# Changes to a minibinder against an Actinomycetes glycosyl hydrolase-related protein

The target is a glycosyl hydrolase-related protein from Actinomycetes.

Target sequence: MAGGYAMNLPLLTVKGGAAAVPDPLVTTDGDAAVIEAIKLADDRSGDVIVRLYESLGGQAATVVRPAFPIASVVETDLLERPIAEVAHDGGGVPLRLRAFQIRTLRIRPCPGLRR

Starting binder sequence: SFEEVLEEFARAIERFESAGGPNAPREDTEFAVEQTKKFLSLAKQRGKSEKLISLIENILSRLEQMLQRAIERQ

Computed backbone of the complex, before any changes:
Amino acid sequence: MAGGYAMNLPLLTVKGGAAAVPDPLVTTDGDAAVIEAIKLADDRSGDVIVRLYESLGGQAATVVRPAFPIASVVETDLLERPIAEVAHDGGGVPLRLRAFQIRTLRIRPCPGLRR
Amino acid sequence: SFEEVLEEFARAIERFESAGGPNAPREDTEFAVEQTKKFLSLAKQRGKSEKLISLIENILSRLEQMLQRAIERQ
């Protein structure tokens, strides 16, 4: 048996009445920073991988806001290899993006929900 | 190599931004387009992620629009 079950982060089902829009797992401030992908890390750590980019061709400041509290953030390259720790305030990750810059973040949730 | 293409793409975008971004001269914008096409080609060759390919295609589309405007300004 393939064991267990798969968790699908982008799939949300809302029940119990009139159509409701699900709360997003991760948002960004402003229109220039676009989240392109959200996934669980392949190592089953519970870490969340977020890829975003600047979409308008100029510099932008944004804050990446997970729906869960943040224990740590590491930036990775596009191959998910770690580069450096990234500052955060426990609820958001302030970032500056250069024109069309692609950033990949590995975000570790606080223990207790994802352990 | 894949790492070389990623570095070339990053440098081309930095050059484009430093030269004025949406208002950059044709030469700098063309270079960004060319390196983005190279990155797109490699991403397709590796066959990995439709999301990544779509991201690169969106960047390329924006850059091509900016290139057309740069040509018109000359």

All structures and shifts in binding described here are computed, not measured.

## Binder helix 3 and accompanying positions

In trial 1, the variant carrying I13F, G21K and K51S is predicted to bind more weakly than the template (the best design so far, here the starting one). In the template, binder I13 rests against target F100, binder K51 lies against target A37, and binder G21 grazes target G57. The variant cannot be placed reliably on the target, so its contacts are unknown. Crowding by the larger phenylalanine and lost packing by the shorter serine are both possible, but no change is isolated.

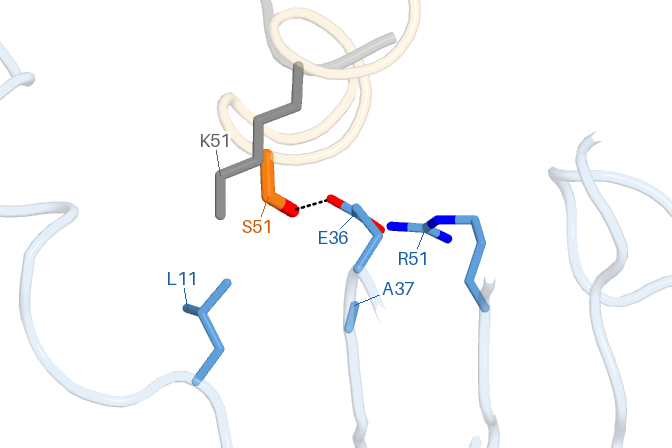
K51S near target L11, E36, A37 and R51, with the old side chain in gray, the new one in orange and target residues in blue. Only one of the repeated predictions is pictured each time, with dashes for its possible hydrogen bonds; the description keeps to bonds found in a majority of the models.

If L52G is made (trial 2), binding is expected to be poorer. Binder L52, in helix 3, sits against target R51 and L78. No dependable complex emerges, but glycine removes the side chain and favors helices less, and either effect could account for the loss.

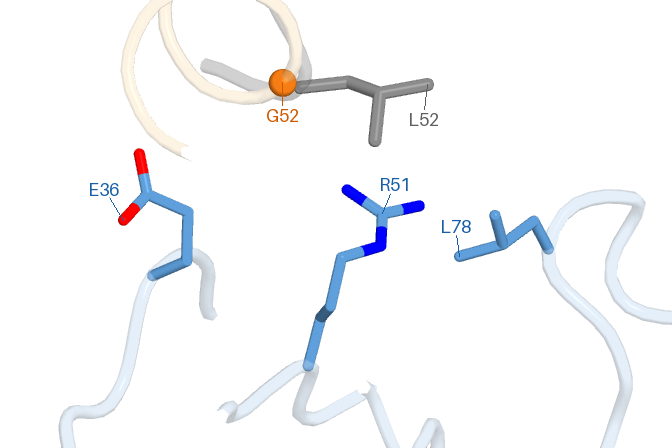
L52G beside target E36, R51 and L78.

Trial 3 combines A19E, L55N and R62Y, a set predicted to be strongly affinity-reducing. Binder L55 nestles among target E36, R51, Y53 and I102, all in strands. Binder R62 hydrogen-bonds to the backbone of target S55 and leans on target F100, while binder A19 makes no lasting contact. The variant's position is uncertain, but a short polar asparagine probably replaces leucine poorly, and tyrosine lacks arginine's flexible reach.

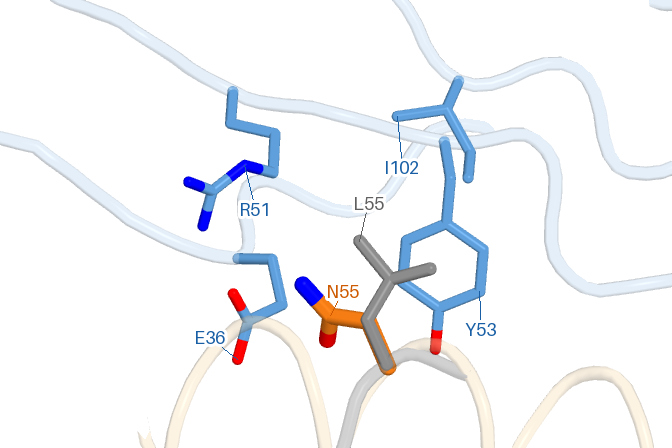
L55N overlaid on the template's pose, among target E36, R51, Y53 and I102.

Once I13F, K51S and L52Q are in the sequence (trial 4), computed affinity is much lower. These changes alter the binder side chains that meet target F100, A37, R51 and L78, and no clear binding geometry results. The loss exceeds that of trial 1, which has G21K in place of L52Q, suggesting that a polar glutamine suits binder position 52 poorly.

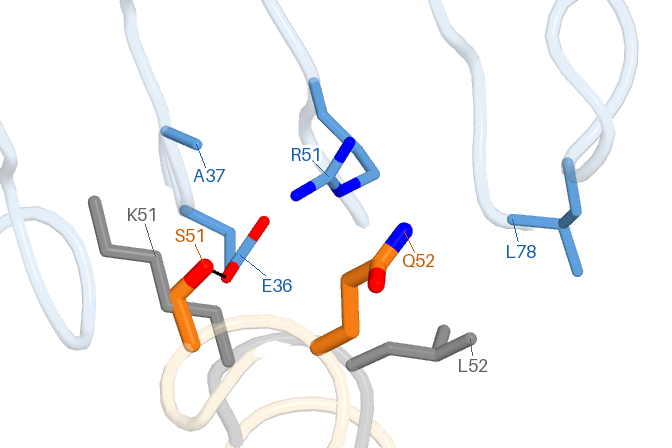
L52Q and K51S with target E36, A37, R51 and L78.

## Binder contacts with the target's loops

With E17H installed (trial 5), the design is predicted to be a far inferior binder. Binder E17, in helix 1, forms a salt bridge with target R98 and a hydrogen bond with target Q59, and lies against both of them and target A99. The new contacts cannot be determined, but histidine is mostly uncharged at neutral pH, so loss of the salt bridge is a likely cause.

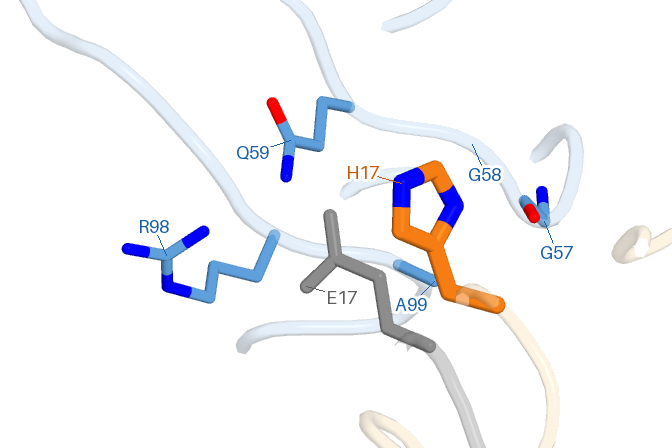
E17H with target G57, G58, Q59, R98 and A99.

Swapping in E3V, P22V and R62Q (trial 6) is expected to leave a weaker binder. In the template, binder E3 pairs with the opposite charge of target R81, binder P22 rests on target G57, and binder R62 reaches target S55 and F100. Valine can supply neither a charge nor proline's rigidity, and glutamine is shorter than arginine. With three changes and no reliable complex, the cause remains open.

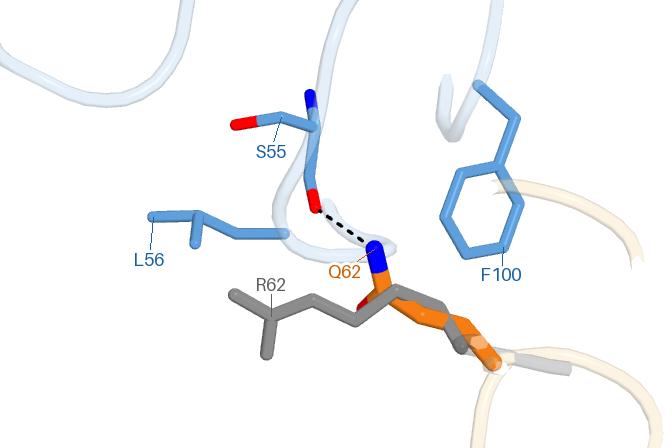
R62Q near target S55, L56 and F100.

In the L52Q variant (trial 7), the modelled association with the target is weaker than in the template. Its arrangement is unresolved, but glutamine and glycine now both fall short as single changes, which suggests that packing against target R51 and L78 calls for a nonpolar side chain. The loss is smaller than in trial 4, so I13F, K51S or both appear to add to the cost there.

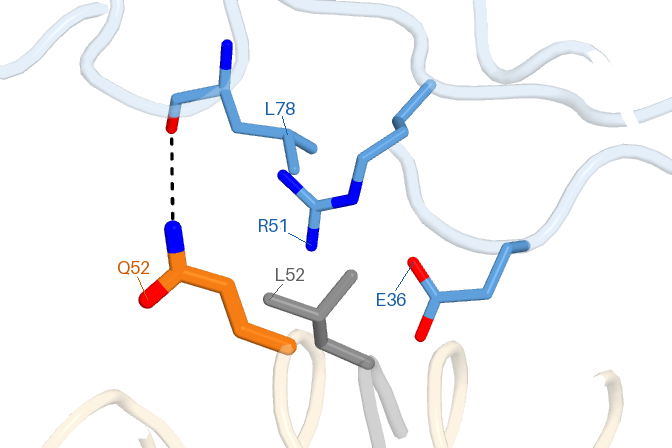
L52Q beside target E36, R51 and L78.

## The surface around target F100

If F9M is made (trial 8), binding is predicted to be better. Binder F9, in helix 1, only brushes target F100 and I102, and the methionine has no persistent target contact, so its contacts do not explain the gain. A flexible side chain may let the binder's helices settle differently. F9M is carried forward into the template.

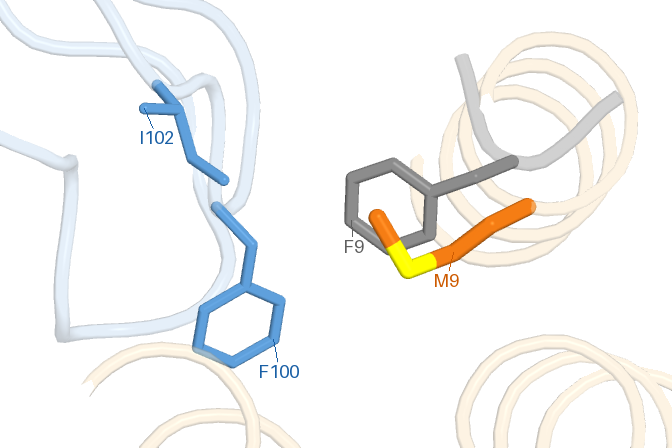
F9M with target F100 and I102.

Trial 9 introduces L63I, which the prediction classes as affinity-reducing. Binder position 63, in helix 3, touches target F100 both before and after the change, so no lost contact accounts for the result. Isoleucine branches closer to the backbone and may fit the helix or the aromatic ring less comfortably.

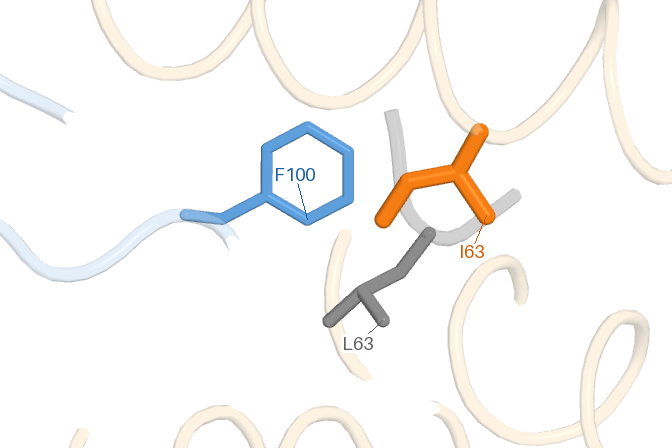
L63I next to target F100.

Once I13R, F16M and S49A are present (trial 10), affinity is expected to be much lower. In the current template, binder I13 lies against target A99 and F100, binder F16 also meets target F100, and binder S49 skims target R51. The variant has no well-defined placement. A long charged side chain and the loss of an aromatic ring could each disturb this nonpolar patch, though their effects cannot be separated.

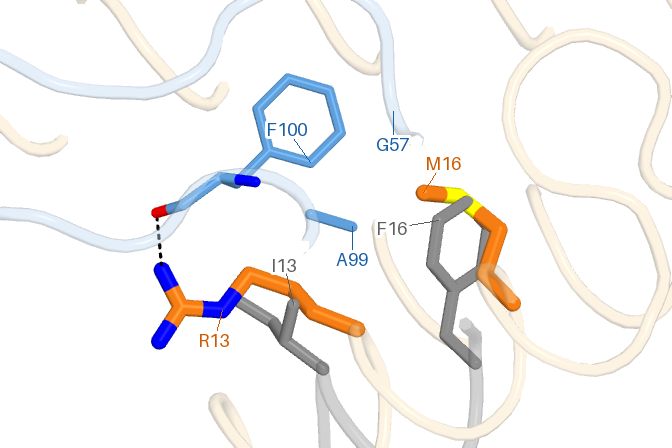
I13R and F16M with target G57, A99 and F100.

With E3K, F16Y and K48L installed (trial 11), the design is modelled as a markedly inferior binder. E3K puts a positive charge where the template has a salt bridge to target R81, F16Y adds a hydroxyl to the ring beside target F100, and K48L alters a loop residue in glancing contact with target L79. Charge repulsion is a plausible contributor, but the changes come together and yield no trustworthy structure of the complex.

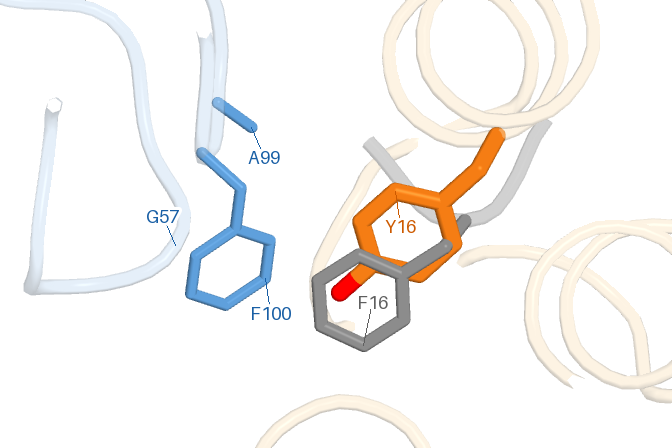
F16Y with target G57, A99 and F100.

Swapping in R62Y alone (trial 12) leaves a much weaker predicted binder. Where the tyrosine sits is uncertain, but its rigid ring probably cannot both hydrogen-bond to the backbone of target S55 and lie along target F100, as arginine does. The losses in trials 3 and 6, which also replace this arginine, are consistent with that reading.

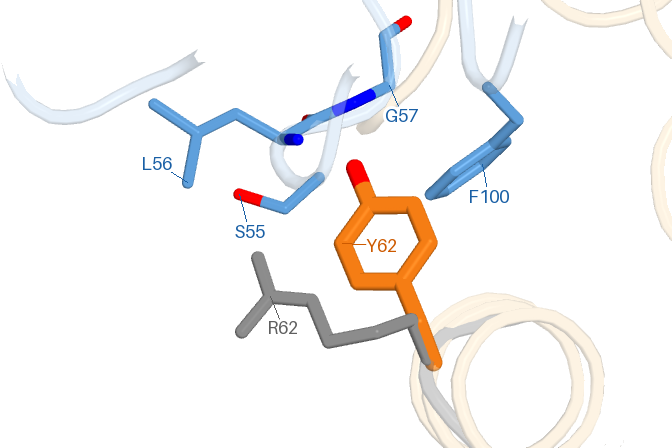
R62Y overlaid on the template's pose, near target S55, L56, G57 and F100.

## The target's strands and surrounding loops

In the variant with L6E, E14K and L52G (trial 13), computed binding is far weaker than in the template. Binder L6 and L52 both press against target L78, and binder E14 forms a salt bridge with target R98. No firm binding geometry is found. The changes probably strip nonpolar cover from target L78 and set like charges together at target R98, although only L52G has been shown to be unfavorable by itself.

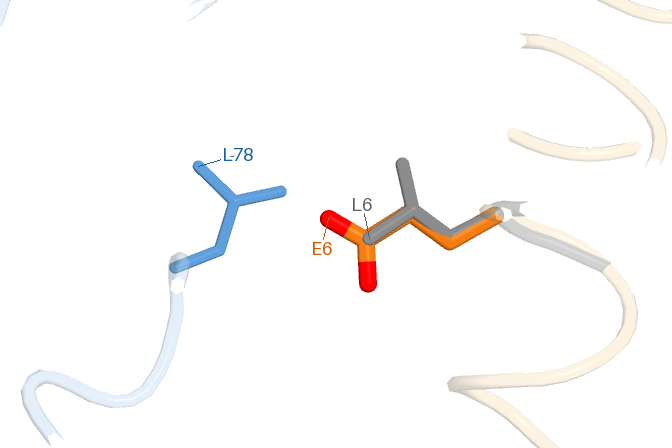
L6E overlaid on the template's pose, beside target L78.

If L55H is made (trial 14), binding is expected to be much poorer. Binder L55 fits among target Y53, I102, E36 and R51, and the histidine's contacts cannot be assigned. A flat polar ring probably matches this partly nonpolar site badly, and polarity may likewise count against the asparagine of trial 3.

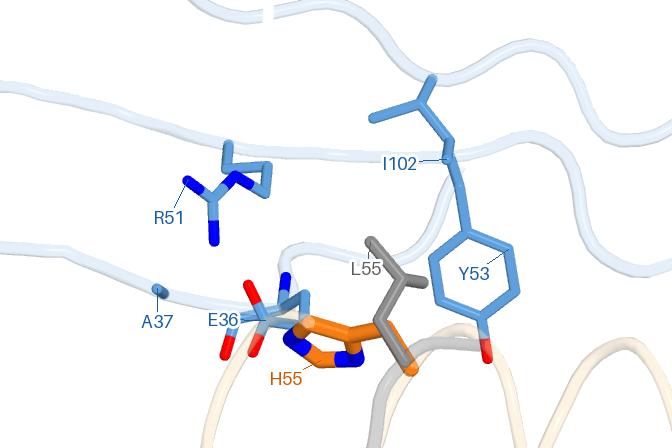
L55H overlaid on the template's pose, among target E36, A37, R51, Y53 and I102.

Trial 15 makes the single change P22K, predicted to be strongly affinity-reducing. The proline, in a binder loop, sits against target G57, whereas the lysine hardly reaches it. The hydrogen bond from binder R62 to the backbone of target S55 also disappears. Proline may hold the loop in a shape that supports neighboring contacts, which would also fit the loss in trial 6, where valine replaces it.

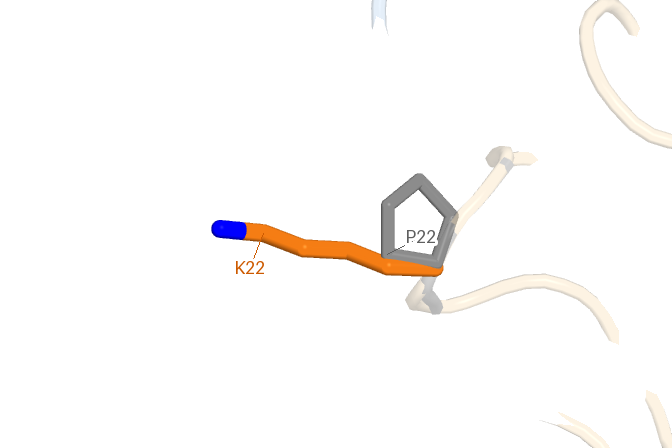
P22K, with the template binder overlaid on the variant's pose and no target residue near enough to be drawn.

Once I13N, E34K and R46Q are in the sequence (trial 16), predicted affinity is much higher. Binder I13 contacts target A99 and F100, while the asparagine keeps only the F100 contact. Binder positions 34 and 46, in helix 2, have no sustained contact with the target before or after. Elsewhere, binder F2 newly settles against target L78, which may reflect a shift in how helix 1 sits. The contacts do not readily explain so large a gain, and no single change can be credited. All three are carried forward.

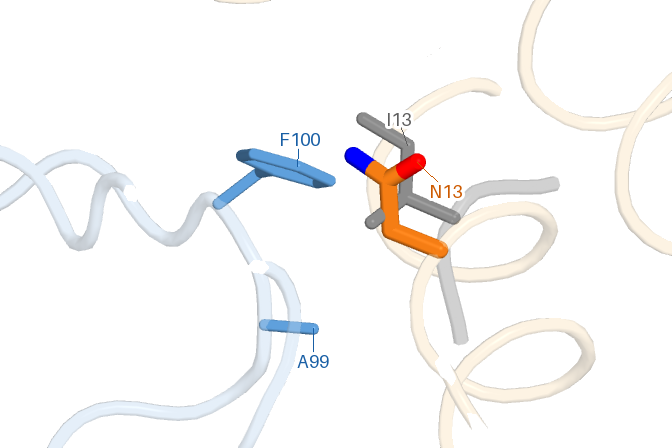
I13N with target A99 and F100.

## The interface as a whole

The best design carries F9M, I13N, E34K and R46Q. It is predicted to bind far better than the starting design, and its interface is modelled with confidence.

Final binder sequence: SFEEVLEEMARANERFESAGGPNAPREDTEFAVKQTKKFLSLAKQQGKSEKLISLIENILSRLEQMLQRAIERQ

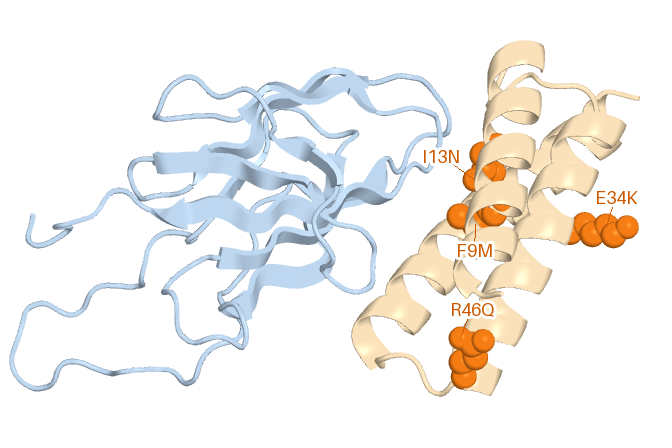
The final complex, with the target in pale blue, the binder in pale orange and side chains that differ from the start as orange spheres.

The predictions favor a binder that presents nonpolar side chains from helices 1 and 3 to three target patches. Binder F16, I59, L63 and M66 gather around target F100, binder L55 and I59 cover target Y53 and I102, and binder F2, L6 and L52 meet target L78. Single changes support leucine at binder positions 52, 55 and 63, the last even over isoleucine.

Among the polar contacts, the predictions favor glutamate at binder position 17, facing target Q59, R98 and the A99 backbone, and arginine at position 62, reaching the backbone of target S55. Binder E3 and E14 add salt bridges to target R81 and R98, respectively, though neither is changed alone. Methionine is preferred to phenylalanine at binder position 9, and N13, K34 and Q46 are favored as a group.

The binder changes that the predictions most clearly argue against are glycine or a polar side chain at position 52, a polar side chain at 55, histidine for the glutamate at 17, tyrosine for the arginine at 62, and lysine for the loop proline at 22.